# Designing a minibinder for a GPW-like baseplate protein

The target is a putative phage-related baseplate assembly protein (GPW-like) from Campylobacterales.

Target sequence: MSYLITLEDSIKRILLTPLGTRVMLPTFGSKLHTLIDKRADQTWKLLFISYVYEALKKWEPRAKIRKAIPNIDAVSGEVTISLELESADANQIQKLEIVYASA

Starting binder sequence: MKREKLIKKLLKILEDFLKKIKSSENKEEVGEEFIKKFKNLIEKYPDQKDVYIEFLVDMMSGRLFKDFYDGLSDEDRDLIVKVGKEIYEKYLN

A model of the two together, with the target as the first chain:
């Protein structure tokens, strides 16, 4: 029986998986984990956006990113990703909010 | 005043870049031209590092030009992000 993964679930798997943690596929995932311990200034946001684009271009070609906005709650340290995606099938814009890290 | 004038200059060169990237056969050359223009502004106004980085974040995130982004291919959007990262690494890091 074949199994279908939604676009949202696929994006979550890619972004939440640190590179090198899949032994048989070490290039799967993202570099977002390298940003967890760092101060969330504008440079941090620049790198975050570039790493999201790199990972999704490689592993989820269905994801046509229109916006990628990282957010950090200054009190809790929670990191979220606000994505706007253009759906190829429906020609619609899908908005996703993904919790990357919780303190 | 000085910050606003710089932002207007950056928006002008970005608008030109986005128009050219949509119509150009040689997107790599268009990207190099944009990097050169951005670099020239950094050299002329070097004490405004925070303005340049904030502009690059807004450019790479897709917030600046809603109307222009509606004509861009995935490859065009990827080039915009790559160009922004290159400017940061070479001239603002």
């Amino acid at each position: 029986m074949s199994y279908l993964i939604t676009l949202e679930d696929s994006i979550k798997r890619i972004l939440l998986t640190p590179l090198g943690t899949r032994v048989m596929l070490p290039t799967f995932g993202s570099k977002l984990h390298t940003l967890i311990d760092k101060r969330a200034d504008q440079t941090w946001k620049l790198l975050f956006i570039s790493y999201v684009y790199e990972a999704l271009k490689k592993w989820e070609p269905r994801a046509k990113i229109r916006k990628a906005i990282p957010n950090i709650d200054a009190v809790s340290g929670e990191v979220t990703i606000s994505l706007e995606l253009e759906s190829a099938d429906a020609n619609q814009i899908q908005k996703l909010e993904i919790v990357y890290a919780s303190a | 005043m000085k910050r606003e004038k710089l932002i207007k200059k950056l928006l002008k060169i970005l608008e030109d870049f986005l128009k050219k990237i949509k119509s150009s056969e040689n997107k790599e050359e268009v990207g190099e031209e944009f990097i050169k223009k951005f670099k020239n502004l950094i050299e002329k106004y070097p004490d405004q590092k925070d303005v340049y980085i904030e502009f690059l974040v807004d450019m790479m995130s897709g917030r600046l030009f809603k109307d222009f982004y509606d004509g861009l291919s995935d490859e065009d959007r990827d080039l915009i992000v790559k160009v922004g990262k290159e400017i940061y690494e070479k001239y603002l890091n």

Every structure and binding outcome described here is computed, not measured.

## Candidate 1: Asp78→Arg and Tyr88→Gln

What happens when the binder's fifth helix takes both Asp78→Arg and Tyr88→Gln?

Prediction: The pair is computed to be highly unfavorable, and no reliable complex emerges. Asp78 forms a salt bridge with target Lys57, which arginine would likely repel. Tyr88 rests against target Thr43 and Leu46, and glutamine lacks its broad ring. Either change could be responsible. The starting design remains the running best.

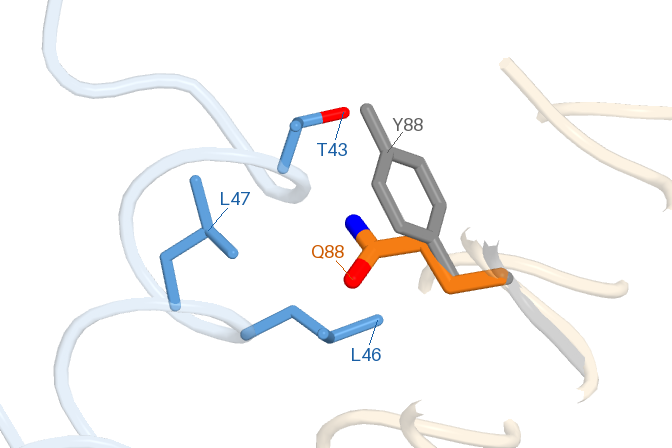
Tyr88→Gln, overlaid on the earlier design's pose, near target Thr43, Leu46 and Leu47, with the old side chain gray, the new one orange and target residues blue. The close-ups each come from a single predicted structure, whose polar contacts are dashed; the text counts only contacts that most of the models share.

## Candidate 2: Met60→Ile

How does Met60→Ile fare in the binder's third helix?

Prediction: Predicted affinity falls sharply, leaving the binder's placement uncertain. Met60 lies against Leu46 on a target helix. Isoleucine is also hydrophobic, but it is shorter and branches near the backbone, so it may not fit where flexible methionine does. Met60 stays.

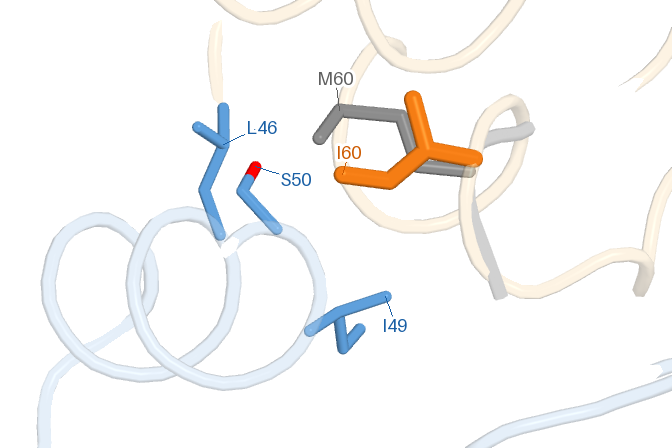
Met60→Ile beside target Leu46, Ile49 and Ser50.

## Candidate 3: Val57→Gly and Asp70→Arg

What follows from Val57→Gly in the binder's third helix together with Asp70→Arg in its fourth?

Prediction: The combination is predicted to be severely damaging, with no dependable binding arrangement. Val57 nestles against target Gln42, Lys45 and Leu46, while Asp70 pairs with target Arg66. Glycine removes a side chain and tends to loosen helices, and arginine replaces a complementary charge with a like one. Their effects cannot be separated, and neither is kept.

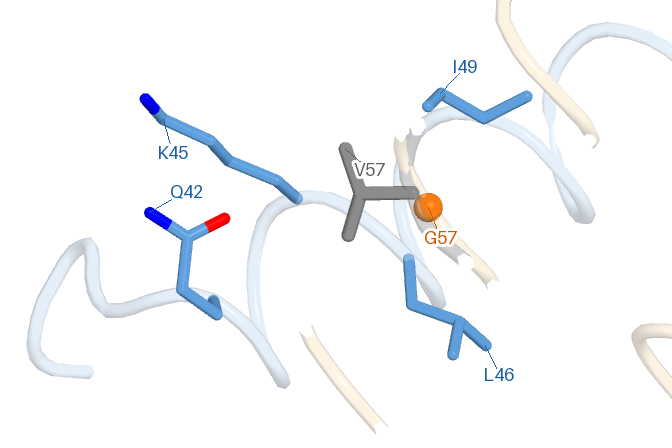
Val57→Gly beside target Gln42, Lys45, Leu46 and Ile49.

## Candidate 4: Ile53→Arg

What does Ile53→Arg do in the binder's third helix?

Prediction: This change is computed to be strongly unfavorable, and the model cannot place the binder with confidence. Ile53 sits against target Gln42. Although that neighbor is polar, a long, charged side chain may be a poor substitute for compact hydrophobic contact. The running best is unchanged.

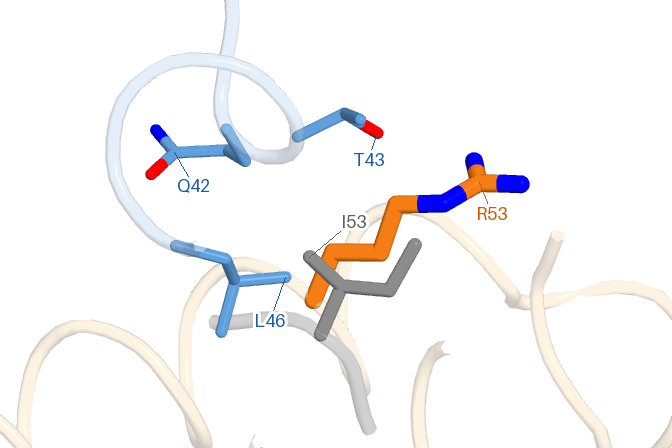
Ile53→Arg near target Gln42, Thr43 and Leu46.

## Candidate 5: Ile53→Gln

How does Ile53→Gln compare with the running best?

Prediction: Predicted affinity again falls steeply, without a trustworthy docked structure. Glutamine is neutral and could in principle hydrogen-bond with target Gln42, so charge alone cannot explain both results. The position more likely needs isoleucine's shape or nonpolar surface, and Ile53 is retained.

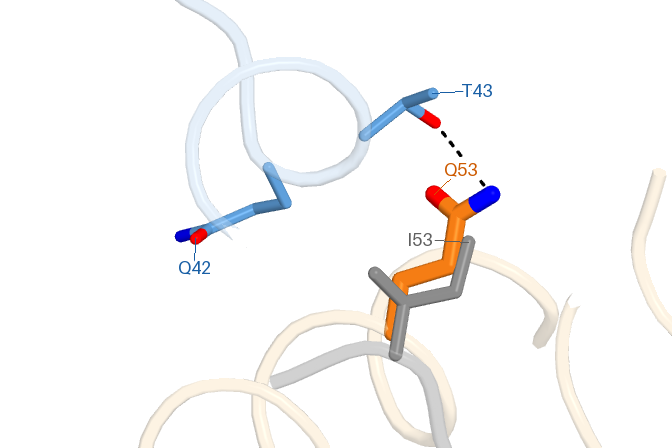
Ile53→Gln near target Gln42 and Thr43.

## Candidate 6: Gly62→Gln

What is the effect of Gly62→Gln in the loop after the binder's third helix?

Prediction: It is predicted to be very damaging, and no convincing complex forms. Gly62 only grazes target Arg66 and Lys67, so lost contacts explain little. The loop may need a backbone shape that glycine adopts easily, or may lack room for a side chain. Glycine stays.

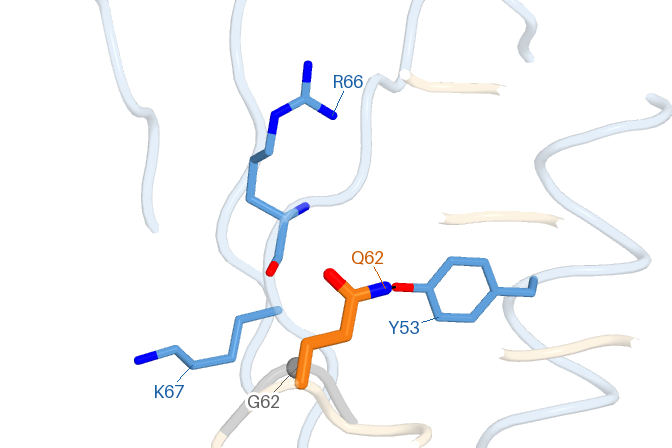
Gly62→Gln near target Tyr53, Arg66 and Lys67.

## Candidate 7: Lys66→Glu

How does the binder respond to Lys66→Glu in its fourth helix?

Prediction: Predicted affinity rises. Binder Lys66 has no consistent contact with the target, whereas Glu66 lies against target Lys67 and forms a salt bridge with it. A negative charge plausibly suits this target strand, where Lys64, Arg66 and Lys67 are all positive. This candidate becomes the running best.

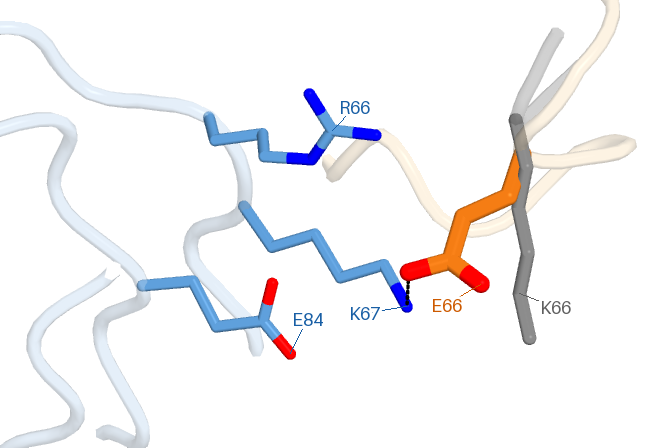
Binder Lys66→Glu near target Arg66, Lys67 and Glu84.

## Candidate 8: Glu66→Arg

What comes of Glu66→Arg at that same binder position?

Prediction: The change is computed to be unfavorable. The salt bridge to target Lys67 gives way to two positive charges close together. Both lysine and arginine now trail glutamate here, which suggests that charge drives the preference. Glu66 is kept.

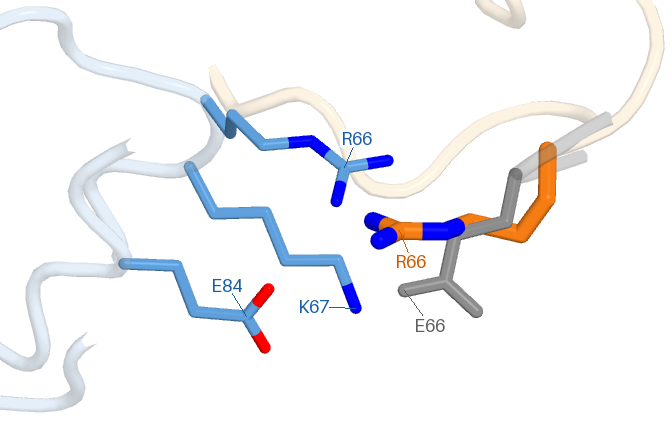
Binder Glu66→Arg near target Arg66, Lys67 and Glu84.

## Candidate 9: Val81→Ile

Where does Val81→Ile, in the binder's fifth helix, leave the design?

Prediction: It is predicted to be tolerated, with about the same affinity. Val81 touches target Ser50 and Tyr53, while Ile81 keeps only Tyr53, and binder Lys85 also loses touch with Ser50. The extra carbon seems to be accommodated without benefit, so the running best keeps valine.

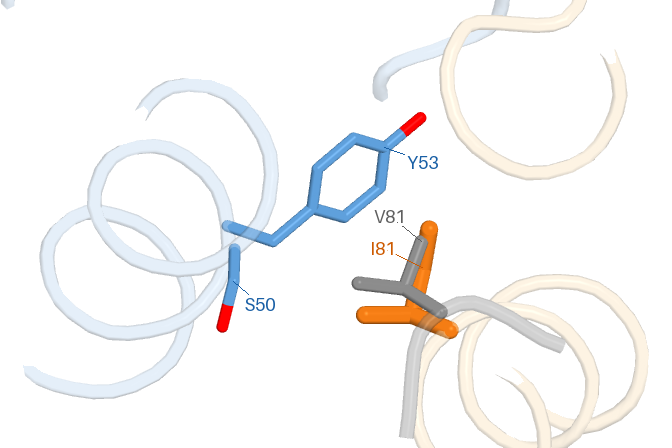
Val81→Ile beside target Ser50 and Tyr53.

## Candidate 10: Asp78→Phe

What does Asp78→Phe mean for the binder's fifth helix?

Prediction: The change is computed to be favorable. In the running best, Asp78 touches target Lys57 but no longer forms a salt bridge with it. Phe78 lies against both Lys57 and target Tyr53, while binder Asp74 and Glu75 gain salt bridges to Lys57. The ring probably suits the tyrosine and the lysine's hydrocarbon stem, leaving the charged tip to its acidic neighbors. Phe78 is carried forward.

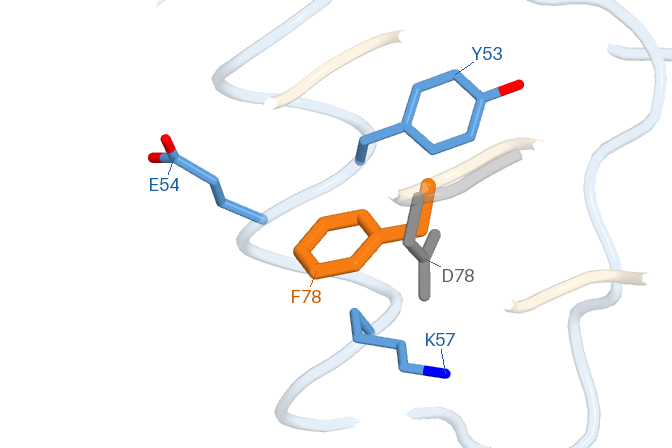
Asp78→Phe near target Tyr53, Glu54 and Lys57.

## Candidate 11: Tyr88→Ile

How does Tyr88→Ile play out near the end of the binder's fifth helix?

Prediction: Predicted affinity falls drastically, and the bound arrangement becomes unreliable. Tyr88 covers target Thr43 and Leu46, and hydrophobicity alone apparently cannot replace its long, flat ring. Losing that ring may also have contributed in candidate 1. Tyr88 remains.

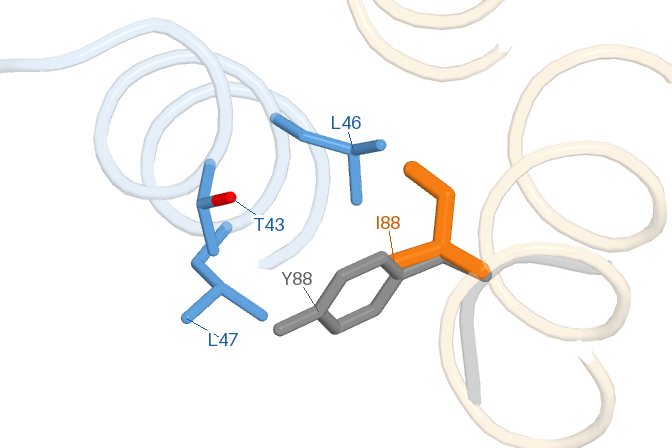
Tyr88→Ile, overlaid on the earlier design's pose, near target Thr43, Leu46 and Leu47.

## Candidate 12: Leu56→Tyr

What results from Leu56→Tyr in the binder's third helix?

Prediction: This is predicted to be heavily damaging. Leu56 fits against target Leu46, which Tyr56 only brushes. Binder Met60 gains contact with target Ile49 and Ser50, and Tyr88 with target Leu47, but binder Glu75 loses its salt bridge to target Lys57. The bulky ring may shift the interface, with new contacts failing to make up for a poorer fit at Leu46. Leucine is retained.

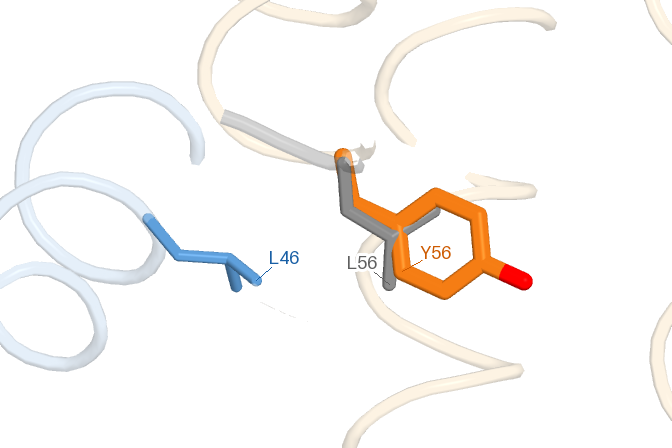
Leu56→Tyr beside target Leu46.

## Candidate 13: Ser61→Glu and Asp74→Ser

What happens with Ser61→Glu in the binder's third helix and Asp74→Ser in its fifth?

Prediction: Together they are computed to be favorable. Ser61 makes only glancing contacts, whereas the longer Glu61 settles against target Ile49 and Ile69, presumably through its hydrocarbon portion. Ser74 still touches target Lys64, but the salt bridges from binder positions 74 and 75 to target Lys57 disappear.

Binder Met60 and Val81 also reach target Ile49, and binder Tyr69 hydrogen-bonds to the backbone of target Arg66. Closer packing may outweigh the lost charge pairs, though neither change can be credited alone. Both enter the running best.

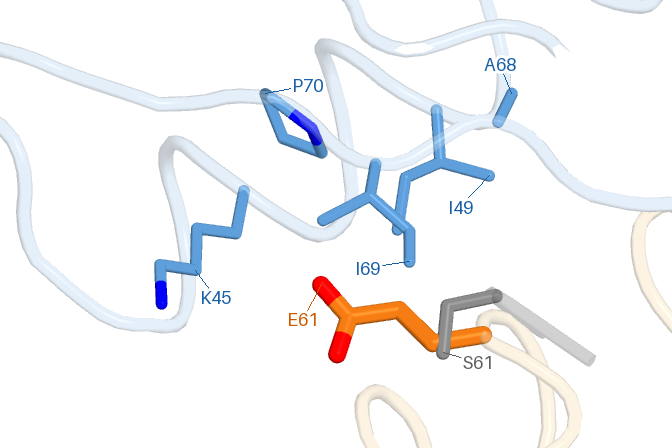
Ser61→Glu near target Lys45, Ile49, Ala68, Ile69 and Pro70.

## Candidate 14: Glu75→Asp

How does Glu75→Asp fare in the binder's fifth helix?

Prediction: Predicted affinity is essentially unchanged. Glu75 has no lasting target contact in the running best, while Asp75 forms a salt bridge with target Lys57. That pairing may be worth little because water competes for both charges. Glu75 stays.

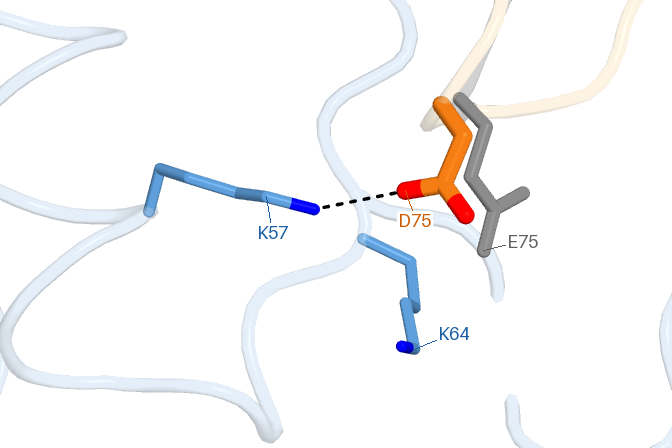
Glu75→Asp near target Lys57 and Lys64.

## Candidate 15: Glu61→Ile and Arg77→Tyr

What follows when Glu61→Ile in the binder's third helix accompanies Arg77→Tyr in its fifth?

Prediction: The pair is computed to be unfavorable. Ile61 keeps the contacts with target Ile49 and Ile69. Arg77 lies along target Arg66, despite their like charges, and forms a salt bridge with target Glu86. Tyr77 touches target Arg66 and Lys67 but cannot make that bridge.

Target Arg66 also loses its backbone hydrogen bond with binder Tyr69 and its salt bridge with binder Asp70. Disruption of this polar network is a plausible cause, although Ile61 may share responsibility. Neither change is adopted.

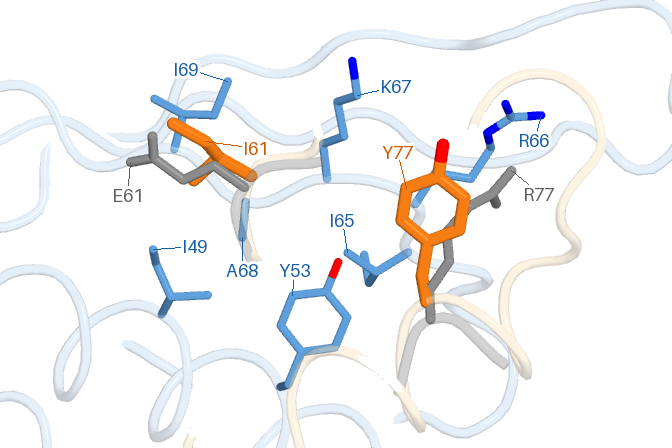
Glu61→Ile and Arg77→Tyr near target Ile49, Tyr53, Ile65, Arg66, Lys67, Ala68 and Ile69.

## Candidate 16: Val81→Leu

What is the effect of Val81→Leu in the binder's fifth helix?

Prediction: Predicted affinity falls a long way. Val81 now meets target Ile49, Ser50 and Tyr53, but Leu81 retains only Tyr53, and binder Ser74 loses contact with target Lys64. Equally large isoleucine is tolerated in an earlier design, so shape may matter more than size: valine and isoleucine branch next to the backbone, leucine farther out. Val81 is kept.

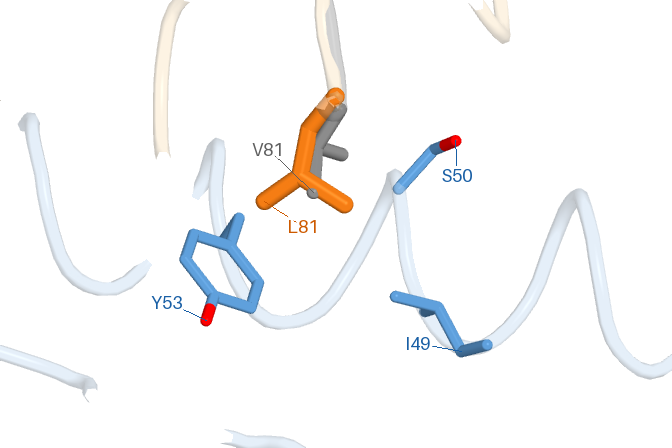
Val81→Leu beside target Ile49, Ser50 and Tyr53.

## The overall best design

Candidate 13 is the overall best, carrying Ser61→Glu, Lys66→Glu, Asp74→Ser and Asp78→Phe. Its predicted binding is far better than the starting design's, and its interface is modelled with confidence.

Final binder sequence: MKREKLIKKLLKILEDFLKKIKSSENKEEVGEEFIKKFKNLIEKYPDQKDVYIEFLVDMMEGRLFEDFYDGLSSEDRFLIVKVGKEIYEKYLN

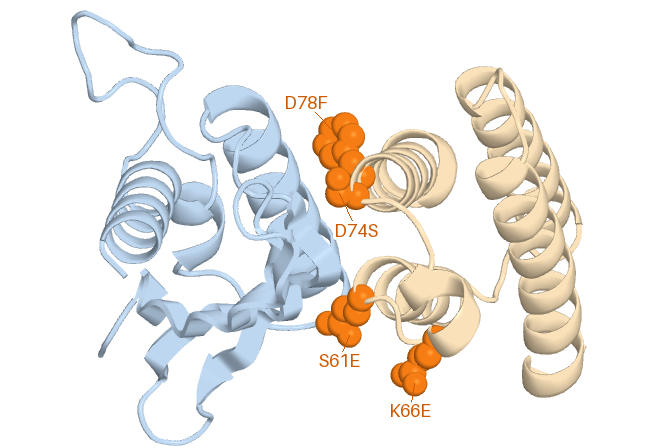
The final complex, with the target pale blue, the binder pale orange and side chains that differ from the start as orange spheres.

## What this target wants from a binder

The predictions favor closely fitted, largely nonpolar side chains along the target helix from Gln42 to Lys57. Binder Ile53 meets target Gln42, while binder Leu56, Val57, Met60 and Tyr88 gather around target Leu46. Farther along, they favor a small branched residue at binder position 81 and an aromatic ring at 78, against target Tyr53. Binder Lys85 adds a salt bridge to target Glu54.

Toward the target's strands, the predictions favor a polar network, with binder Tyr69 and Asp70 engaging target Arg66, and binder Arg77 pairing with target Glu86. Glutamate is preferred at binder position 66, although its bridge to target Lys67 is not a steady feature of the final model. Binder Glu61, against target Ile49 and Ile69, is supported only in combination with Ser74.

In the binder, the predictions argue against polar replacements for Ile53, isoleucine at 60 or 88, tyrosine at 56, glutamine in place of Gly62, positive charge at 66 and leucine at 81. Even a swap between hydrophobic residues can be costly in these models, and an added salt bridge need not raise predicted affinity.